Designing a minibinder against an Enterococcus avium protein

The target is a substrate-binding domain-containing protein from Enterococcus avium, and the sequence used here may be just one domain of it. Its site combines hydrophobic strands, whose backbones can pair with a binder's strands, with neighbouring helices and loops bearing charged residues.

Target sequence: MLNIDPDKQNFLKLIETYLTENPKIDGIFCINDSIALETMLVLRQLNKSVPKDIKIIGFDDTPAAKYAFPPLSSVKQDTDKIAKVAVDNLLNLILHPNETDQLLIVPVSLISRQSTNKP

Starting minibinder, 88 residues: SLSDALENSPYRAVVVEDEDGREVLVVMPKADAELLESAEDEVREIEEAYAEGEPYLVVSLSGSLAVARLRVAERVAAGLHAFREVRQ

Modelled complex:
């Protein structure tokens, strides 16, 4: 008999229960890409097809997202837009000179891949 | 059992409804879910801000914000926003 990791069994049971109790769910958001990859493995064990039955979005757009099966849609920090936002933050700090906290607004965008698109 | 799975899973799940009434399952580490329970108002405020413009994260350069709770709330709001893009 194969040894089965209890954490993986507990996570499989968690996902199975939520999908069974909420049959209208067709999308899962995972707070980071690593969890999204584990969730895709669980969905395969539950015979759920990604993206056909369930769409999945992760976060960070790590290199692992590109090599997932299917490739994982993920939310990414948009560094190309930082210059515009940084200027706006600088102007706000000038208008409010008594504030010592420096805030950076980082735009995010969805990098769309096959985990949310039809193959 | 579900009770055993919830207690012993490293992750938690929360069912969230988007503006169109479609449900999304949000999955995160157990500790982040505990932070999110105290940040529901922040998630809604961030969602409202995203509806008026582009989604974003707010990062304190000085590190003075309550980073862990805001970080979770902002990620959840961004994920919900991303699903609305996919479903349009």
């Amino acid at each position: 008999m194969l040894n089965i990791d209890p954490d993986k069994q507990n996570f499989l049971k968690l996902i199975e229960t939520y999908l069974t109790e909420n049959p209208k769910i067709d999308g899962i958001f995972c707070i980071n890409d690593s969890i999204a990859l584990e969730t895709m493995l669980v969905l395969r064990q539950l015979n759920k097809s990604v993206p056909k039955d369930i769409k999945i979005i992760g976060f960070d757009d790590t290199p692992a997202a590109k090599y997932a099966f299917p490739p994982l849609s993920s939310v990414k920090q948009d560094t190309d837009k930082i210059a515009k936002v940084a200027v706006d933050n600088l102007l706000n700090l000038i208008l409010h000179p008594n504030e010592t906290d420096q805030l950076l607004i980082v735009p995010v965008s969805l990098i769309s891949r096959q985990s949310t698109n039809k193959p | 059992s579900l009770s055993d799975a919830l207690e012993n899973s490293p992750y938690r799940a929360v069912v969230v409804e988007d503006e169109d009434g479609r449900e999304v399952l949000v999955v995160m580490p157990k500790a982040d879910a505990e932070l999110l329970e105290s940040a529901e108002d922040e998630v809604r405020e961030i969602e409202e801000a995203y509806a008026e413009g582009e989604p974003y994260l707010v990062v304190s350069l000085s590190g003075s914000l309550a980073v862990a709770r805001l970080r979770v709330a902002e990620r959840v709001a961004a994920g919900l926003h991303a699903f609305r893009e996919v479903r349009q």

All structures and outcomes here are computed, not measured. At the start, the binder's second strand pairs with target Gly27, Phe29 and Ile31, its third strand pairs with target Leu104, Val106 and Val108, and its fourth helix lies against the target's strands. Each trial makes substitutions in the binder, starting from the best design so far, and is compared with that design.

1. Leu25 to Val, Phe83 to Val and Glu85 to Gly give a large predicted loss. Binder Val25 keeps its backbone pairing but no longer reaches target Tyr18. Binder Phe83 lies against target Gly27, Ile28, Phe29, Lys55 and Ile57, a patch that valine only grazes. Lost hydrophobic packing is a likely cause, though glycine may also weaken the helix.

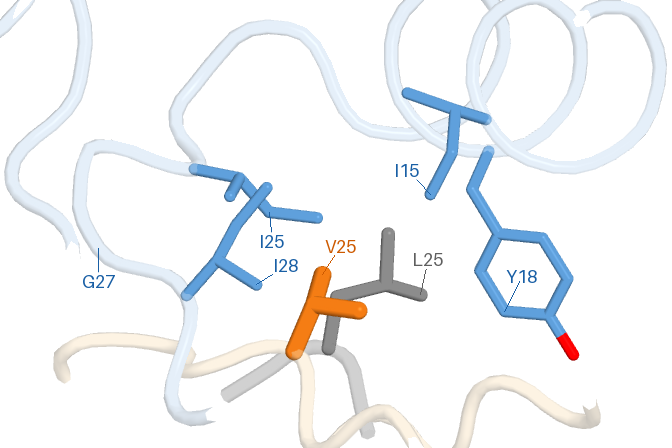
Leu25 to Val, with the old side chain gray, the new one orange, and target residues including Tyr18, Ile25 and Ile28 blue. In every panel, a dashed line is a polar contact in that particular model; the text goes by what most predictions agree on, which may be fewer bonds.

2. Arg12 to Tyr, Glu54 to Ala and Leu57 to Ala leave predicted binding essentially unchanged. Binder Ala57 gives up leucine's contacts with target Phe59, Gln77 and Val108 but keeps the backbone bond to Val106, suggesting that the larger side chain is dispensable. The other two positions had only marginal contact.

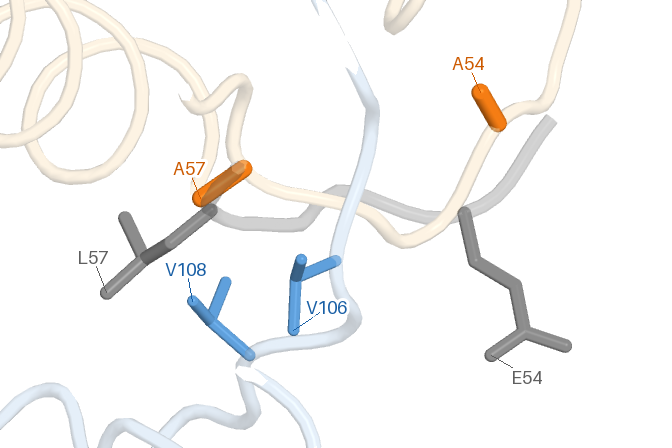
Leu57 to Ala and Glu54 to Ala near target Val106 and Val108, with the old binder overlaid on the new pose.

3. Glu54 to Lys, Tyr56 to Arg and Leu65 to Val are predicted to be harmless, without benefit. Binder Arg56 rests on target Ile105 as tyrosine does, plausibly through its long aliphatic stem. Neither of the other new residues holds a contact.

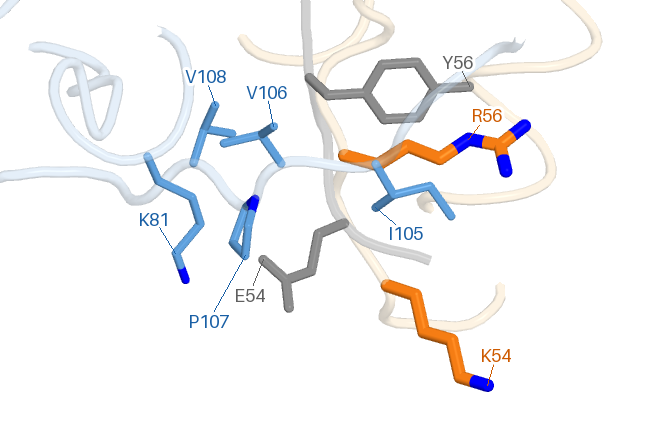
Tyr56 to Arg and Glu54 to Lys, with target Lys81, Ile105 and Pro107.

4. With Leu57 to Glu, Ser62 to Thr and Val86 to Ile, the modelled interface is about as good as before. Binder position 57 loses both packing and backbone pairing, while Thr62 meets target Asp101 and Ile86 adds target Leu110. These changes may offset each other.

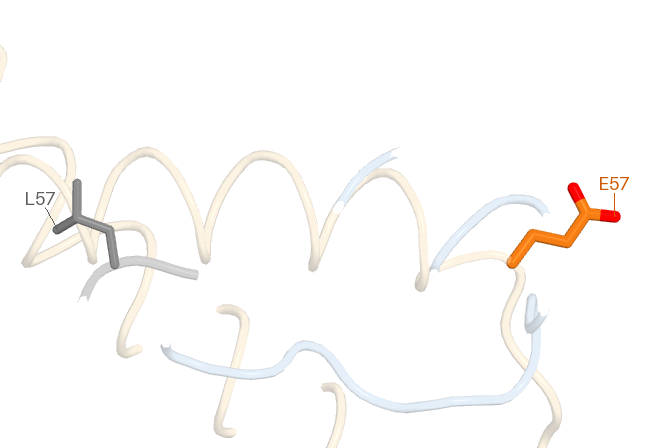
Leu57 to Glu, with the old binder overlaid on the new pose and no target residue near enough to draw.

5. After Val26 to Ala, Arg75 to Gln and Ala82 to Gly, predicted binding is greatly reduced. The variant cannot be placed reliably, so its contacts are unknown. Neutral glutamine cannot reproduce the salt bridge from binder Arg75 to target Asp60, and glycine removes the methyl group that meets target Leu110, but the cause is not isolated.

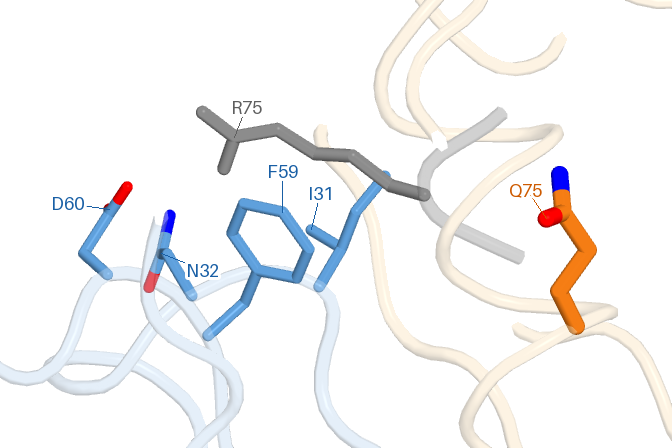
Arg75 to Gln, overlaid on the earlier pose, with target Ile31, Phe59 and Asp60.

6. The design with Tyr56 to Leu, Leu61 to Tyr and Phe83 to Arg is predicted to bind far more weakly. Again no dependable arrangement emerges. Placing a charge on the largely hydrophobic patch under binder Phe83, beside target Lys55, is a plausible cause, although the other substitutions also alter interface residues.

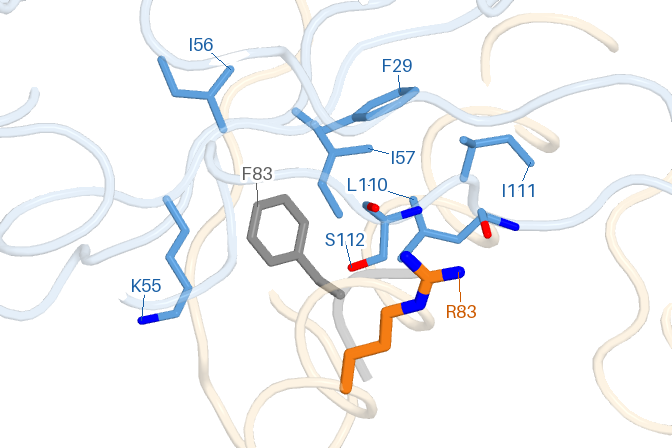
Phe83 to Arg, overlaid on the earlier pose, with target Phe29, Lys55 and Ile57.

7. Leu2 to Tyr, Glu23 to Met and Phe83 to Trp make little predicted difference. Binder Trp83 covers most of phenylalanine's patch, suggesting that another large aromatic ring can serve. Binder Met23 settles against target Asn22, Lys24 and Ile25, while binder position 2 lets go of target Thr17.

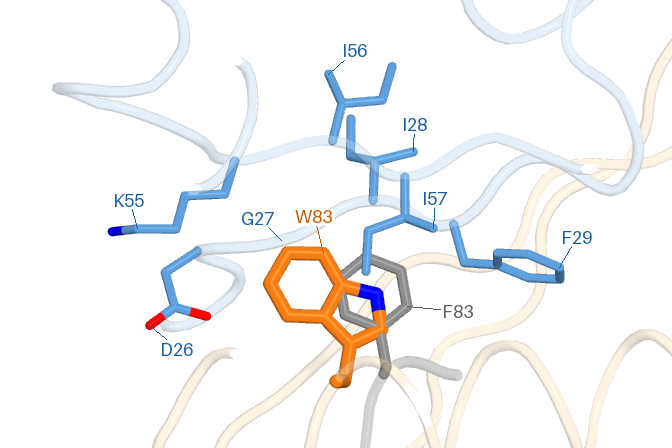
Phe83 to Trp, with target Gly27, Ile28, Lys55 and Ile57.

8. Pro10 to Arg, Pro55 to Gly and Leu57 to Pro produce neither a predicted gain nor a loss. The binder's third strand loses backbone bonds to target Val106 and Val108; proline has no amide hydrogen to donate at position 57. New salt bridges from binder Arg10 to target Asp7 and Glu38 may compensate.

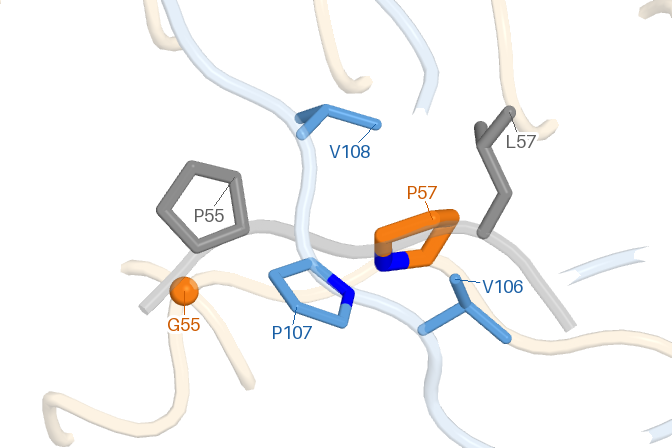
Leu57 to Pro and Pro55 to Gly near target Val106 and Val108, with the old binder overlaid on the new pose.

9. With Leu6 to Phe, Arg75 to Lys and Gly79 to Ala, predicted binding stays level. Binder Lys75 still lies along target Ile31 and Phe59 but lacks arginine's hydrogen bond and salt bridge. Added packing, from binder Phe6 to target Thr17 and Tyr18 and from binder Ala79 to target Phe29, may make up the difference.

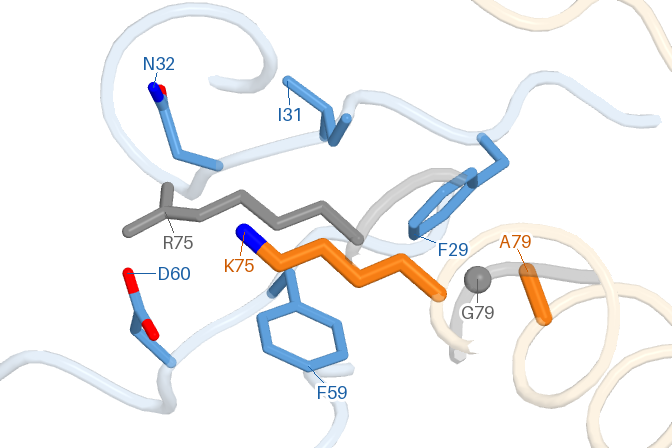
Arg75 to Lys and Gly79 to Ala, with target Phe29, Ile31, Phe59 and Asp60.

10. Leu2 to Pro, Met28 to Leu and Leu57 to Ser yield a design predicted to bind more tightly, and all three are carried forward. Binder Ser57 keeps its backbone pairing and trades leucine's packing for a hydrogen bond to target Gln77, whose amide suits a hydroxyl partner. Binder position 2 moves from target Thr17 to Lys13, and binder Leu28 retains contact with target Ile31. No substitution can be credited alone.

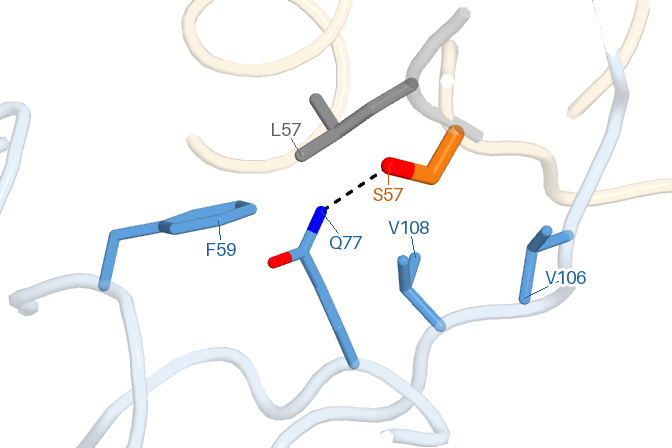
Leu57 to Ser, with target Phe59, Gln77, Val106 and Val108.

11. With Ser57 to Asn, Ala78 to Arg and Phe83 to Asp, the modelled interface deteriorates sharply. The binder shifts, its Asp83 leaves the patch that phenylalanine covers, and its Asn57 bonds to neither target Gln77 nor Val106. The cost of burying a carboxylate probably contributes.

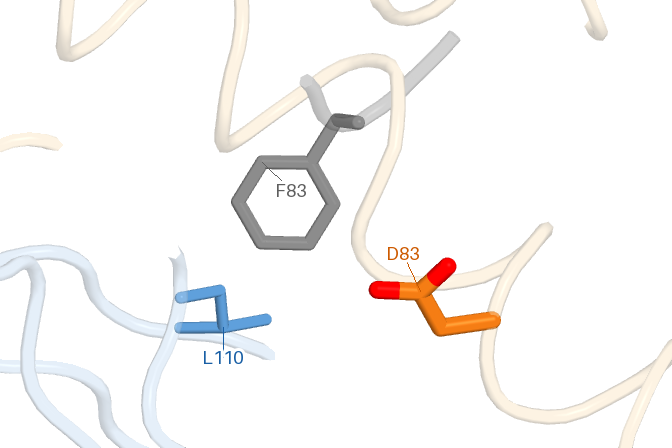
Phe83 to Asp near target Leu110, with the old binder overlaid on the new pose.

12. Glu23 to Gln, Leu70 to Arg and Glu85 to Ala are predicted to be neutral. All three original residues only skim the target, and afterwards just binder Gln23 brushes target Asn22 and Ile25, so there seems to be little to lose.

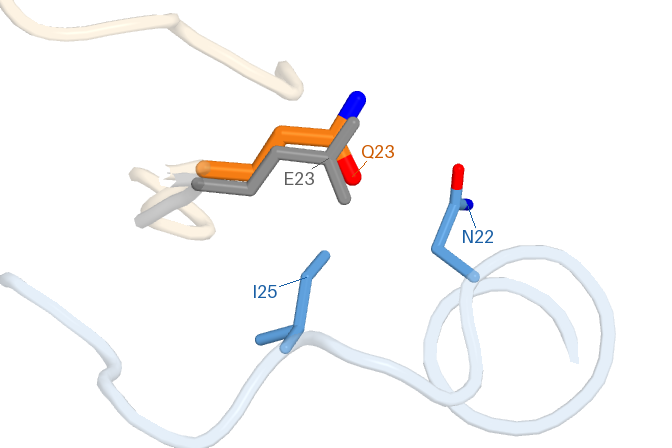
Glu23 to Gln, with target Asn22 and Ile25.

13. Leu28 to Met, Tyr56 to Asp and Ser57 to Asn reduce predicted binding. Binder Met28 still meets target Ile31, but the other new residues lose hold of target Ile105, Gln77 and Val106. The backbone bond from binder Val59 to target Leu104 also disappears, pointing to a loosened third strand.

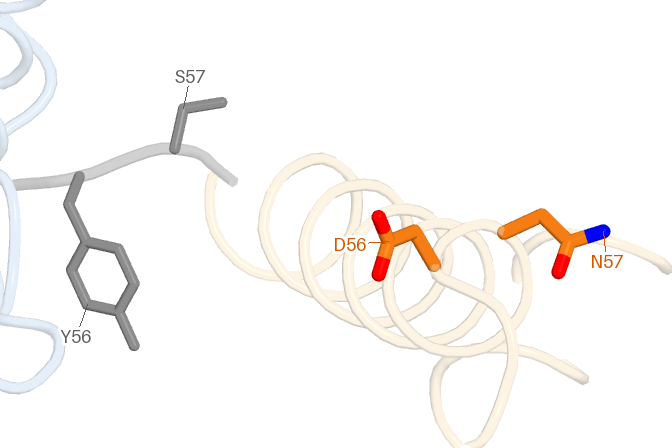
Ser57 to Asn and Tyr56 to Asp, with the old binder overlaid on the new pose and no target residue within drawing range.

14. With Glu23 to Gln, Leu36 to Phe and Glu37 to Pro, the modelled interface improves, and this becomes the best design so far. Binder Gln23 now rests on target Ile25, binder Pro29 on target Ile31, and binder Val76 on target Phe29. Yet Gln23 brings no gain in the combination of trial 12, and the two loop residues make no lasting target contact. They may act indirectly through the binder's shape; the contacts do not settle it.

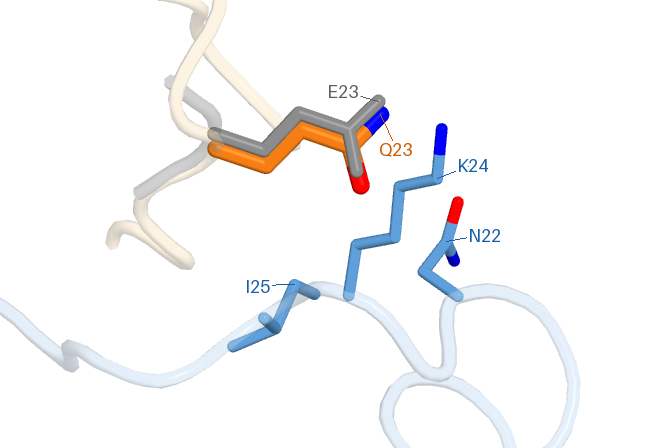
Glu23 to Gln, with target Asn22, Lys24 and Ile25.

15. Tyr11 to Phe, Leu25 to Gln and Arg75 to Val are predicted to be very harmful. Without its hydroxyl, binder position 11 loses the hydrogen bond to target Glu38. Binder Gln25 brings a polar amide into hydrophobic surroundings and loses target Ile28, while binder Val75 forfeits the bonds to target Asp60 and the Ile31 backbone. Any of these could contribute.

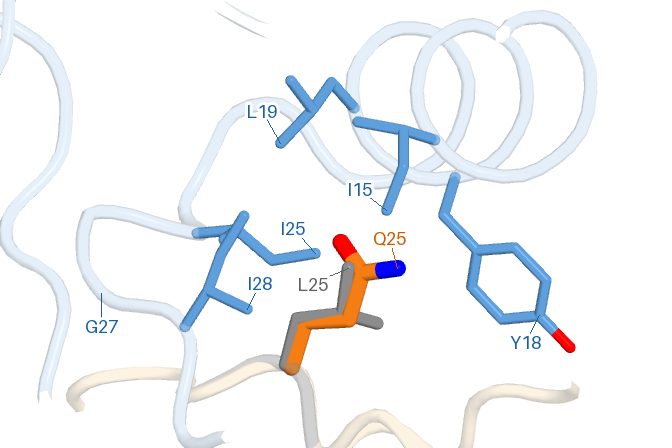
Leu25 to Gln, with target Tyr18, Ile25 and Ile28.

16. Pro10 to Ser, Arg12 to Lys and Leu25 to Phe bring a large predicted loss. The contacts do not explain it: binder Ser10 hydrogen-bonds to target Asp7, binder Lys12 stays peripheral, and binder Phe25 keeps leucine's partners while adding target Leu19 and Asn22. The ring may be too bulky to fit comfortably, since touching more residues need not mean fitting better.

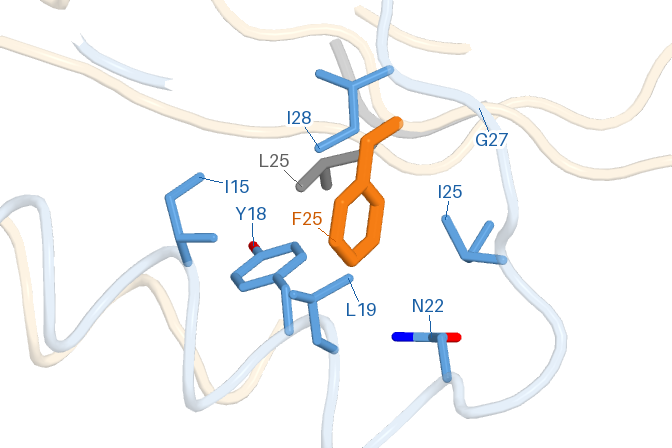
Leu25 to Phe, with target Tyr18, Leu19, Asn22, Ile25 and Ile28.

17. After Asn8 to Asp, Asp32 to Leu and Leu70 to Arg, predicted binding is about the same. Binder positions 8 and 32 remain at the fringe, and binder Arg70 preserves leucine's contact with target Leu103, which may explain why the charge changes are tolerated.

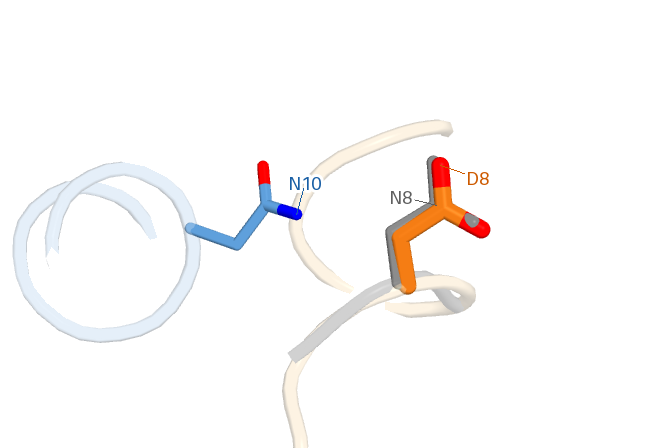
Asn8 to Asp, with target Asn10.

18. Asn8 to Asp, Leu65 to Ala and Glu85 to Ala are predicted to be harmless but no help. None of these positions engages the target firmly before or after, and alanine generally suits a helix. Binder Val72 gains contact with target Ile31 to no evident effect.

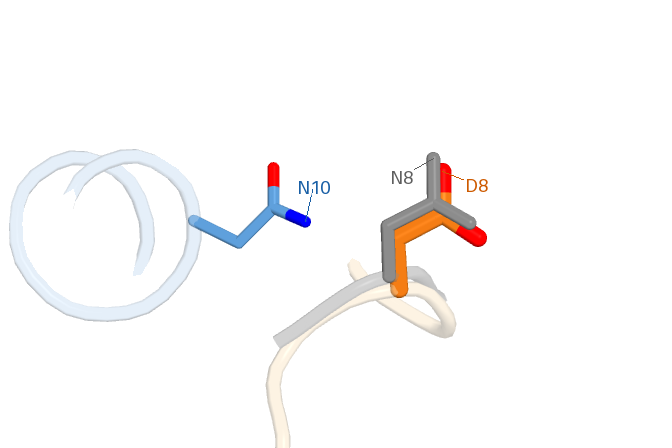
Asn8 to Asp, shown beside target Asn10.

19. Ala5 to Lys, Ala13 to Gln and Val27 to Ile leave predicted binding effectively unchanged. Binder Ile27 keeps its strand pairing and extends to target Ile15 and Ile28, while binder Gln13 adds target Leu14. Possibly offsetting this, binder position 5 loses target Lys13 and binder Arg75 loses its hydrogen bond to target Ile31.

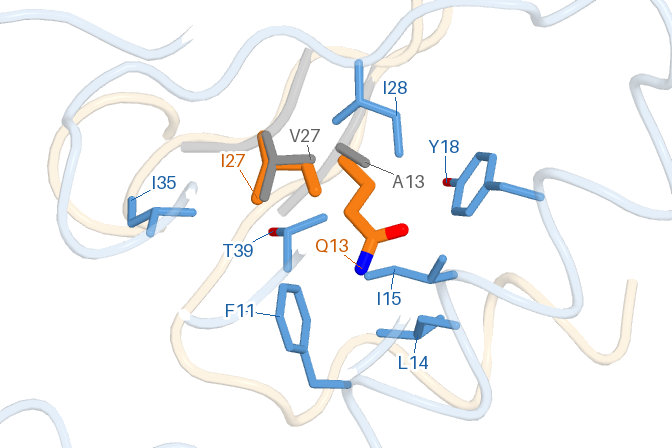
Val27 to Ile and Ala13 to Gln, with target Leu14, Ile15, Tyr18 and Ile28.

The best design overall comes from trial 14. It carries Leu2 to Pro, Glu23 to Gln, Met28 to Leu, Leu36 to Phe, Glu37 to Pro and Leu57 to Ser. It is predicted to bind more tightly than the start, and its interface is modelled with confidence.

Final sequence: SPSDALENSPYRAVVVEDEDGRQVLVVLPKADAELFPSAEDEVREIEEAYAEGEPYSVVSLSGSLAVARLRVAERVAAGLHAFREVRQ

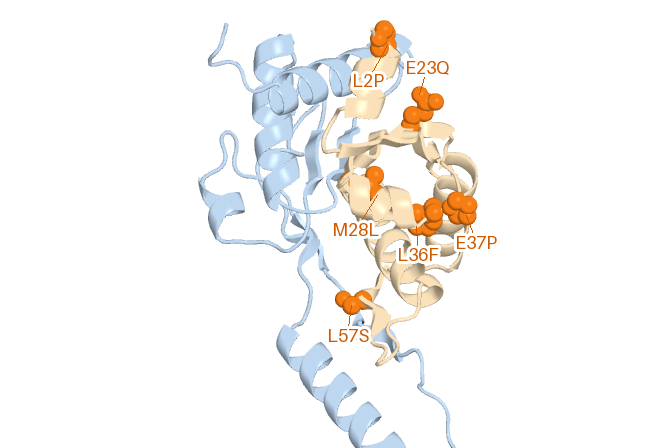
The final complex, with the target pale blue, the binder pale orange and side chains that differ from the start as orange spheres.

The predictions favor a binder that pairs its strands with the target around Phe29 and Val106 and covers the neighbouring hydrophobic surfaces with well-fitted side chains. On the binder, that means leucine at 25, valine or isoleucine at 27, and a large aromatic residue, phenylalanine or tryptophan, at 83. Along the third strand, they favor tyrosine or arginine at 56 against target Ile105, with binder Val59 paired to target Leu104. Binder position 57 is more permissive, with serine offering a hydrogen bond to target Gln77. Binder Tyr11 and Arg75 supply polar links to target Glu38 and Asp60, although lysine at 75 is tolerated in one combination.

The binder substitutions to avoid are those that accompany predicted losses: small or charged residues at 83; smaller, polar or bulkier ones at 25; shorter, uncharged ones at 75; and aspartate at 56 with asparagine at 57. Because every trial changes several residues together, each of these preferences remains an inference.